Mutational analysis of a minibinder against TruA

The binder covers a loop-rich surface of the tRNA pseudouridine(38-40) synthase TruA from Bacillota, where aromatic and aliphatic side chains lie among several arginines. The starting design has 64 residues in three helices. Each effect below is inferred from a computed structure of the complex, and neither structures nor outcomes have been confirmed by experiment.

Target sequence: MKNILLRVAYDGTDFAGYQEQPGKRTVAGVLRDAVETVTGRTTRLIAAGRTDRGVHAEEQVVNFLTSRELSDEAFYHAIRNQLPEDVLLCSAKTVPLSFHARFTPHITTYRYTVENGPLVLPTERRTVFSYTFPLSMEHMQAAIKCFEGDHDFSAFSSASPHRNARRRLLHAEVTKNGSRYCFRFSAESFLQYQVRMMVGAALLAGRGIMTREAILTALSTHHDQPVAFSADAKGLVLESIAYPTGDASIPRFSR

Starting design: MDYNFSPLDDLDSLEDLIEAVAEFARHRLEEAIDEGSEESFREALEQIERLLRYAVRVARRLRR

Predicted complex (target, then binder):
């Protein structure tokens, strides 16, 4: 028996999200179909995380167990040949049988891209969120730094009163290149819509609408409703998933 | 392997929780059966028990 780790990139535009749903085109559905064509039997995929409708990935991590005795290269080519144009298999590697993409400790990094200028090129329309209000970089930097650490993120997530909303954000940054802003956030896990709502809050802070104090107050108590808007899915990319407990046999995409 | 079960906190429903528990238990037991040793089976059961303890806390929150 082998455990195969897949690193997968996708354009999320034409998917109803990662997770399989009856009657809908999903990333997990197309990936499972490709894998089962190669294994010749029902095969269950384990994913490190789920991405919402329209969210992209540069490095989703998936594993599956199989009795097929193919080389890593043979798995790679056979699975890749079954995938649609909007899904790329970046690598396939044999890993220890104990590896579990969801529950083996890992750090997830998301990137969010905002264009603040008046124009977005047609070739970027799927991956860049247009937001043309004047923005203060300094206010946005101050806002996103409030999110670092261990907080109740219920104010910056989907309105689910039953979910444990405490998360630890390891890193938050915003960078600017011309009129283009790039946000990055790292944590072990995120609530549904959390990154998109943290970006929404940062944009309101950049406009002078949401204060640093309002963000800190919102993080100090539990909320039944969010206090910010959810930035558009198309700006969001699952950038990387790192397994820092350091099994050297667990490969990274082309470095 | 030292698993982190906090991703269960991301689940929205008891149905999703049951599916995640079943998936992990299957994964552990399939590995143990393939290895064929009493120690691997005992380790698999220990990890499933740790997951279940975590899952009970999640289930209590989801019921509210």
């Amino acid at each position: 028996m082998k455990n195969i780790l897949l690193r997968v990139a996708y354009d999320g535009t034409d998917f109803a999200g990662y997770q399989e749903q009856p009657g809908k085109r999903t990333v997990a559905g197309v990936l499972r179909d490709a894998v089962e064509t190669v294994t010749g039997r029902t095969t269950r995929l384990i994913a490190a995380g789920r991405t919402d409708r329209g969210v992209h990935a540069e490095e989703q991590v998936v594993n599956f167990l199989t009795s097929r005795e193919l080389s890593d290269e043979a798995f790679y080519h056979a699975i890749r040949n079954q995938l649609p144009e909007d899904v790329l298999l970046c690598s396939a590697k044999t890993v220890p049988l104990s590896f579990h993409a969801r529950f083996t400790p890992h750090i997830t990094t998301y990137r969010y891209t905002v264009e603040n200028g008046p124009l977005v090129l047609p070739t970027e329309r799927r991956t860049v969120f247009s937001y043309t209000f004047p923005l203060s970089m300094e206010h946005m930097q101050a806002a996103i730094k409030c999110f670092e650490g261990d907080h109740d993120f219920s104010a910056f997530s989907s309105a689910s009163p039953h979910r444990n909303a405490r998360r630890r954000l390891l890193h938050a940054e915003v960078t600017k290149n011309g009129s283009r802003y790039c946000f990055r956030f790292s944590a072990e896990s995120f609530l549904q819509y959390q990154v998109r709502m943290m970006v929404g809050a940062a944009l309101l802070a950049g406009r002078g609408i949401m204060t640093r104090e309002a963000i800190l107050t919102a993080l100090s108590t539990h909320h039944d409703q969010p206090v910010a808007f959810s930035a558009d899915a198309k700006g969001l990319v699952l950038e990387s998933i790192a397994y820092p407990t350091g099994d050297a046999s667990i490969p990274r995409f082309s470095r | 392997m030292d698993y982190n079960f906090s991703p269960l906190d991301d689940l929205d429903s008891l149905e999703d929780l049951i599916e995640a528990v079943a998936e992990f238990a299957r994964h552990r037991l399939e590995e143990a059966i393939d290895e064929g040793s009493e120690e691997s089976f005992r380790e698999a059961l220990e990890q499933i028990e740790r997951l279940l303890r975590y899952a009970v806390r999640v289930a209590r929150r989801l019921r509210r």

Each candidate is compared with the reference, the best design so far, which is initially the starting design. All mutations are in the binder.

Candidate 1. Following Asn4Ala/Phe24His/Arg26Ile/Glu31Asp, predicted binding is greatly reduced. In the reference, Asn4 in the N-terminal loop hydrogen-bonds backbone to backbone with target Phe103 and touches Pro105. On helix 2, Phe24 lies against target His100 and Phe103, Arg26 near Arg44, and Glu31 against Leu97 and Ser98. The candidate has no reliable placement, so any relief of the repulsion between arginines cannot be separated from lost packing.

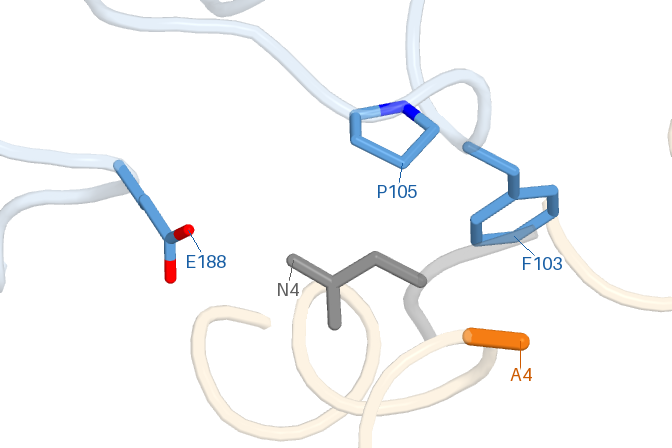
Asn4Ala near target Phe103, Pro105 and Glu188, with the old side chain gray, the new one orange and target residues blue. The close-ups each come from a single predicted structure, whose polar contacts are dashed; the discussion ignores those that don't recur across predictions.

Candidate 2. With Leu8Pro/Arg28Met, modelled binding worsens sharply, and the binder's position becomes uncertain. Leu8 in helix 1 rests on target Phe103, while Arg28 in helix 2 hydrogen-bonds to the backbone of target Leu97. Proline may distort the helix, and methionine cannot donate that bond; either could be responsible.

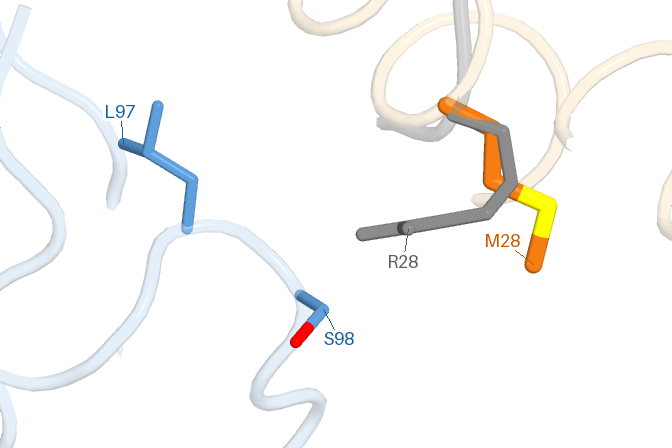
Arg28Met, laid onto the reference pose, near target Leu97 and Ser98.

Candidate 3. Asp12Leu/Arg61Leu/Leu62Ile/Arg64Lys leaves predicted binding about where it was. Leu12, in the loop after helix 1, replaces a salt bridge to target Arg163 with packing. Leu61 in helix 3 meets target His162 and Arg163 instead of Asn164, while positions 62 and 64 lose their hold on His162. This region appears tolerant, although gains and losses may cancel. The reference is retained.

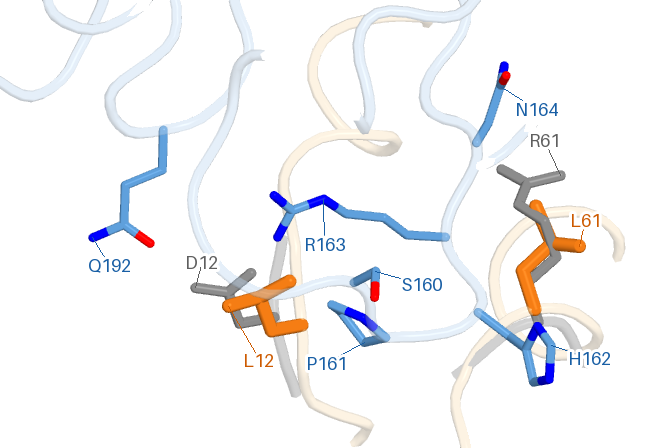
Arg61Leu and Asp12Leu near target His162, Arg163, Asn164 and Gln192.

Candidate 4. Following Glu23Trp, computed binding is much weaker. Glu23 in helix 2 lies against target Ile46 and hydrogen-bonds to His100, whereas the tryptophan variant finds no dependable pose. The indole ring probably cannot reproduce that polar contact and may be too bulky for the site.

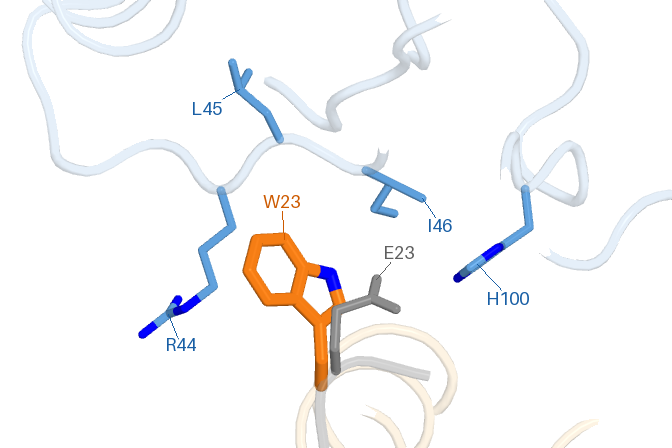
Glu23Trp, laid onto the reference pose, near target Arg44, Ile46 and His100.

Candidate 5. For Met1Leu/Leu8Met/Arg28Ala/Leu62Ala, predicted binding worsens greatly, and the complex is poorly defined. The mutations alter the packing of binder Met1 on target Ser98, Phe99 and Thr104, and of Leu8 on Phe103, and shorten the marginally involved Leu62. Alanine also removes the bond from Arg28 to the target backbone. Positions 8 and 28 both change again, as in candidate 2, so their effects remain entangled.

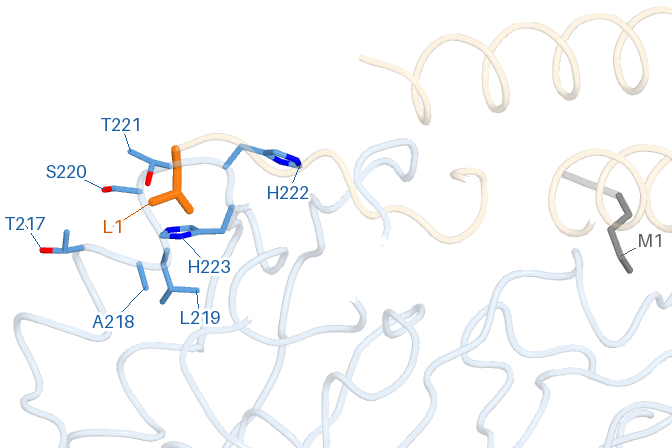
Met1Leu, laid onto the reference pose, with target Thr217 to His223.

Candidate 6. Glu23Lys pushes modelled binding far downward. The lysine lies against target Arg44, bringing like charges together, and the contacts with Ile46 and His100 disappear. Binder Arg28 also stops packing on target Ser98. Since tryptophan fares poorly here too, the likely common cause is loss of the carboxylate that hydrogen-bonds to His100.

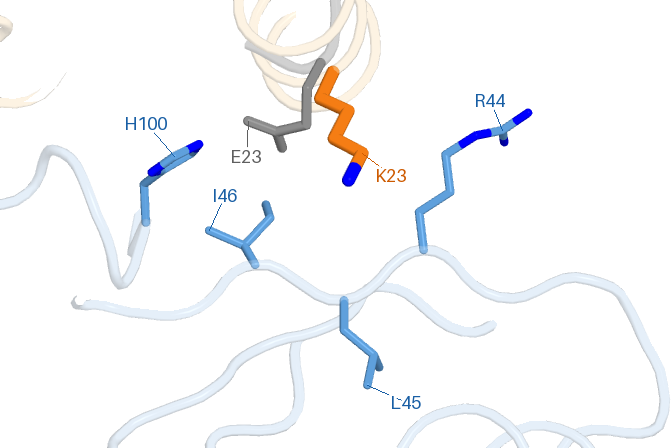
Glu23Lys near target Arg44, Ile46 and His100.

Candidate 7. Following Pro7Gln/Asp34His, predicted binding is enhanced. Gln7 in helix 1 keeps the packing on target Arg102 and Phe103 and adds a hydrogen bond to the Glu188 backbone, which proline cannot donate. His34 in helix 2 keeps contact with target Met1 and extends to Leu97. Binder Asp12 and Glu23 also gain packing on target Arg163 and His100, respectively. Either mutation could account for the gain, and both enter the reference.

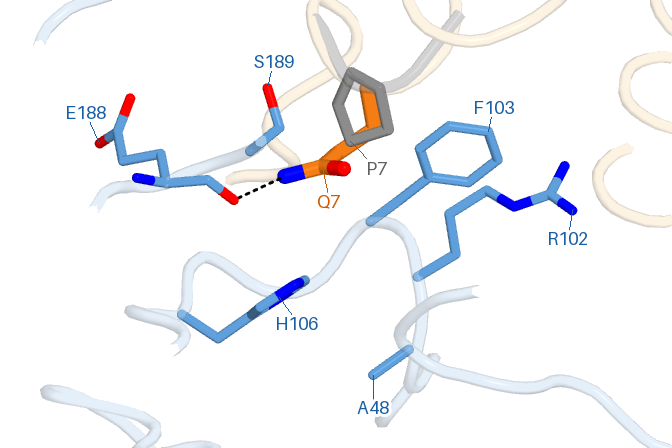
Pro7Gln near target Arg102, Phe103, His106 and Glu188.

Candidate 8. With Arg61Glu, computed binding improves. Arg61 only packs against target Asn164, whereas the glutamate also forms a salt bridge with Arg163 and a hydrogen bond to the Asn164 backbone. Target Arg163 gains contacts with binder Leu11 and Leu62 while giving up its salt bridge to Asp12. The charge reversal plausibly suits this basic loop, and the candidate becomes the reference.

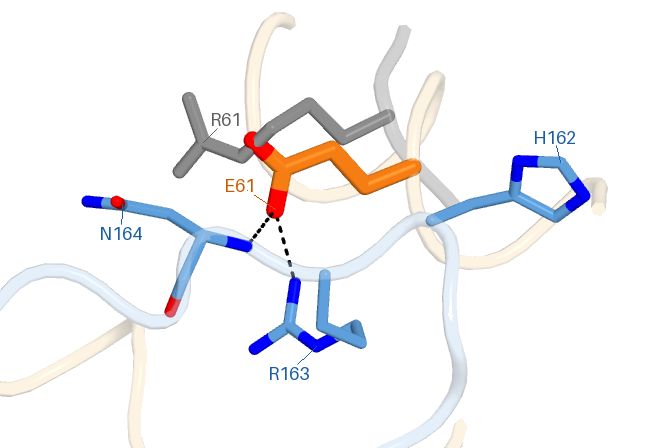
Arg61Glu near target His162, Arg163 and Asn164.

Candidate 9. Met1Lys/Leu8Glu/Asp12Asn/Glu61Ile drives predicted binding steeply downward, leaving no trustworthy pose. Charges replace two hydrophobic residues, including Leu8 on target Phe103, and isoleucine cannot maintain the salt bridge to target Arg163. Asp12, which by now only grazes target Gln192, seems a less likely cause, but no mutation is isolated.

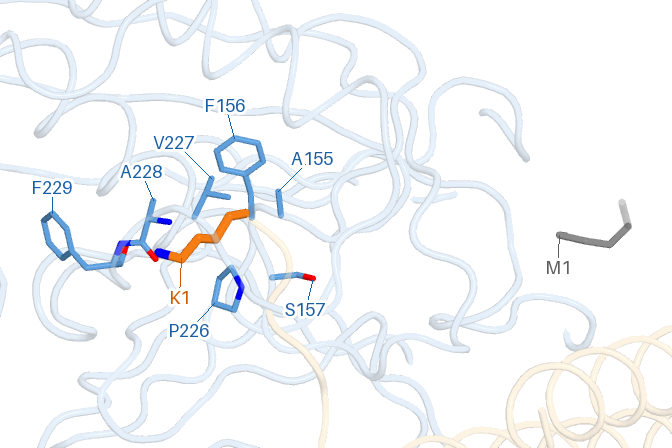
Met1Lys, laid onto the reference pose, with target Ala155 to Ser157 and Pro226 to Phe229.

Candidate 10. Following Asp10Trp, modelled binding is greatly reduced. Asp10 in helix 1 forms a salt bridge with target Arg167 and hydrogen-bonds through its backbone to Arg50. Tryptophan exchanges both for packing on target Phe190, Leu191 and Gln192, and neighbouring binder Asp9 loses its bond to target Asn164. The new packing apparently cannot replace these polar interactions.

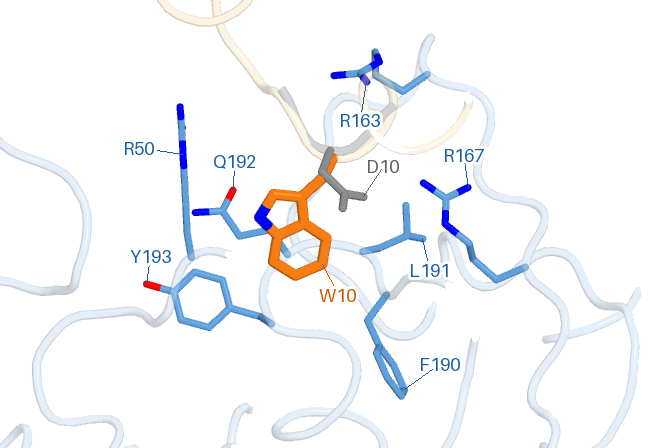
Asp10Trp near target Arg50, Arg167, Phe190, Leu191 and Gln192.

Candidate 11. For Phe24Tyr/Glu35Tyr/Glu61Met/Arg64Gln, predicted binding worsens. Tyr24 preserves the packing on target His100 and Phe103, Tyr35 in helix 2 settles against Leu97, and the backbone of C-terminal Gln64 bonds to His162. Met61 retains only packing on target Asn164, and binder Tyr3 leaves target His100. Loss of the Glu61 salt bridge and hydrogen bond is a plausible cause, consistent with candidate 8.

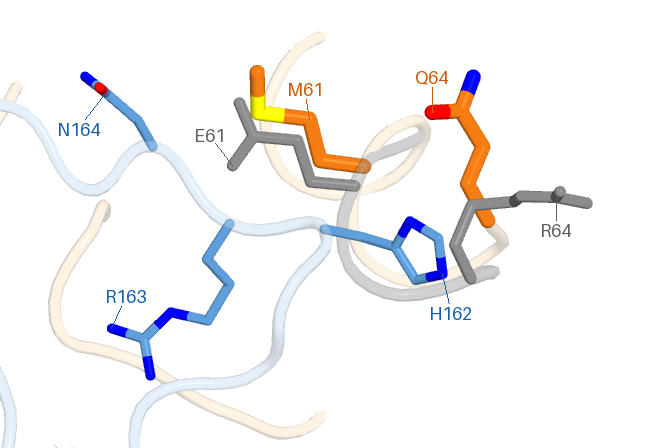
Glu61Met and Arg64Gln near target His162, Arg163 and Asn164.

Candidate 12. Asp12Glu/Glu46Ser/Gln47Asn/Arg64Gln moves computed binding upward. Where Asp12 only brushes target Gln192, the longer Glu12 reaches Ala159 and hydrogen-bonds to Ser160. Positions 46 and 47 in helix 3 have no lasting target contact before or after, and Gln64 lies against target His162 as arginine did. Binder His27 gains contacts with target Ser98 and the Phe99 backbone. Glu12 offers the most direct explanation, though it is not tested alone. All four mutations enter the reference.

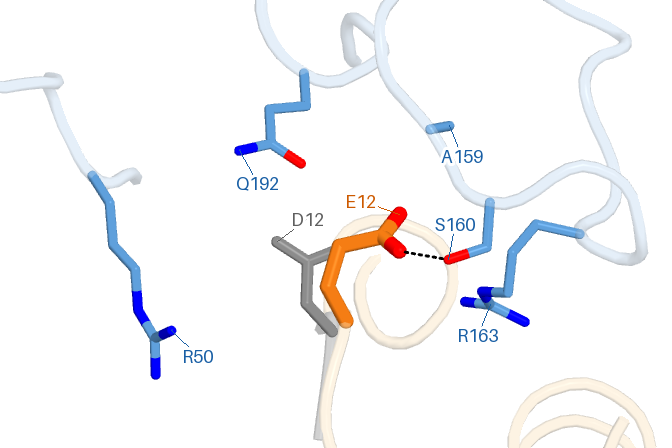
Asp12Glu near target Ala159, Ser160, Arg163 and Gln192.

Candidate 13. Following Tyr3Phe/Asp9Met/Leu11Phe/Phe24Met, predicted binding is far weaker, and no convincing placement emerges. Phe3 lacks the hydroxyl with which Tyr3 can bond to the backbone of target Ser98, and Met24 removes a ring from target His100 and Phe103. Asp9 and Leu11 bond to target Arg163 through their backbones, which the new side chains might displace. The individual contributions are unresolved.

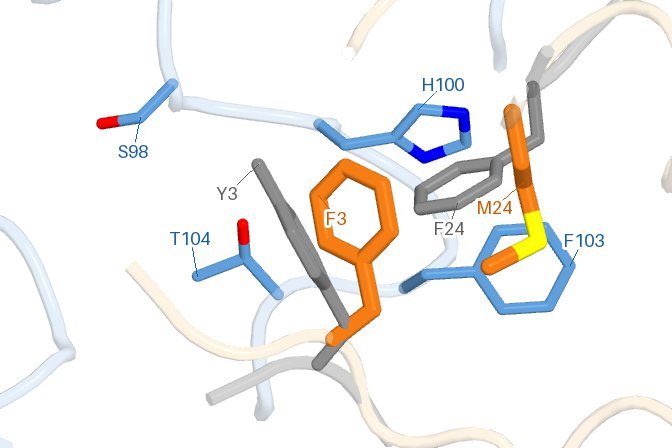
Tyr3Phe and Phe24Met near target Ser98, His100, Phe103 and Thr104.

Candidate 14. With Phe24Gln/Glu30Tyr, modelled binding deteriorates severely, and the pose is uncertain. Glutamine puts a polar amide where Phe24 meets target His100 and Phe103, while tyrosine adds bulk where Glu30 of helix 2 touches target Leu65. Every candidate lacking a six-membered aromatic ring at position 24 loses a reliable pose, though each carries other mutations.

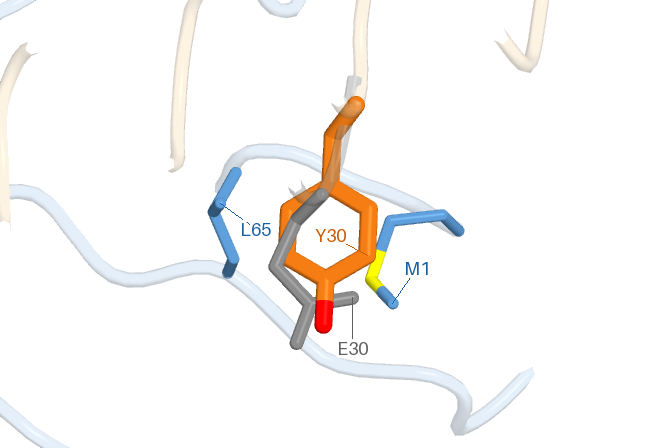
Glu30Tyr near target Met1 and Leu65.

Candidate 15. Glu19Leu/Arg28Phe sends predicted binding sharply downward, without a well-defined complex. Glu19 in helix 2 has no persistent target contact, whereas Arg28 bonds to the backbone of target Leu97. Phenylalanine, like methionine and alanine, cannot make this bond. That points to position 28, although an indirect effect of Leu19 is possible.

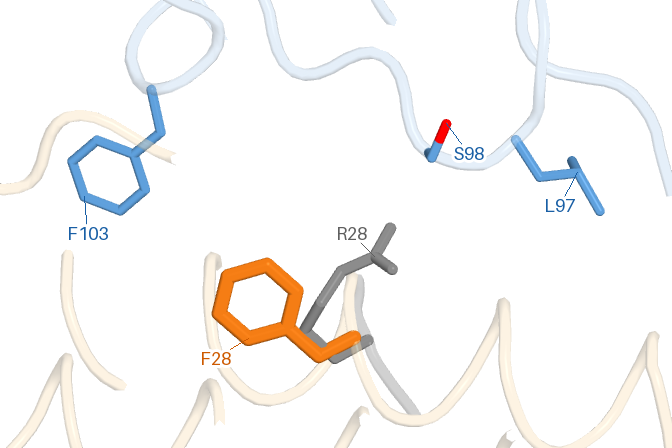
Arg28Phe, laid onto the reference pose, near target Leu97, Ser98 and Phe103.

Candidate 16. Following Asn4Phe/Phe5His, computed binding is greatly reduced. Phe4 packs on target Phe103, Ile250 and Phe253 but loses the backbone bond to Phe103, and His5 in helix 1 gives up the contact of Phe5 with that ring. Binder Tyr3 loses its interactions with target Ser98 and His100. The N-terminal segment appears to shift, and its new contacts do not compensate.

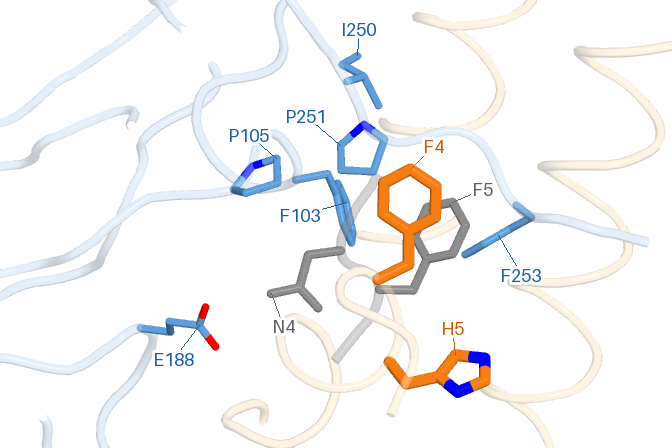
Asn4Phe and Phe5His near target Phe103, Pro105, Ile250 and Phe253.

The best design overall is candidate 12, which carries Pro7Gln/Asp12Glu/Asp34His/Glu46Ser/Gln47Asn/Arg61Glu/Arg64Gln relative to the start. Its interface is modelled with confidence, and its predicted binding is far better than that of the starting design.

Final design: MDYNFSQLDDLESLEDLIEAVAEFARHRLEEAIHEGSEESFREALSNIERLLRYAVRVARELRQ

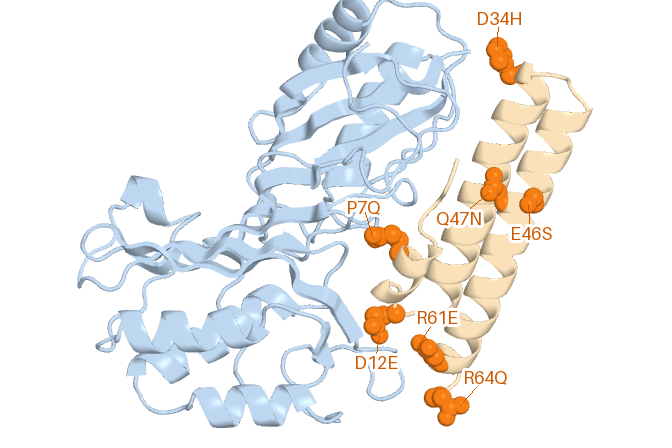
The final complex, with the target pale blue, the binder pale orange and side chains that differ from the start as orange spheres.

The predictions favor a binder that covers target His100 and Phe103 with aromatic and aliphatic side chains, here Tyr3, Phe5, Leu8 and Phe24. Around this patch they favor hydrogen bonds to the target backbone, from binder Tyr3 to Ser98, Asn4 to Phe103, Gln7 to Glu188, His27 to Leu97 and Phe99, and Arg28 to Leu97. Support for these assignments comes from combined mutations or from the modelled contacts alone.

Single mutations give the clearest preferences, all for acidic side chains: binder Asp10 facing target Arg167, Glu23 facing His100, and Glu61 facing Arg163. Glutamate at binder position 12, reaching target Ser160, and histidine at 34, against target Met1 and Leu97, are favored more tentatively. The predictions argue against tryptophan at binder positions 10 or 23, lysine at 23, nonpolar replacements for Arg28, and changes that pull the N-terminal segment off the target loop from Ser98 to Phe103.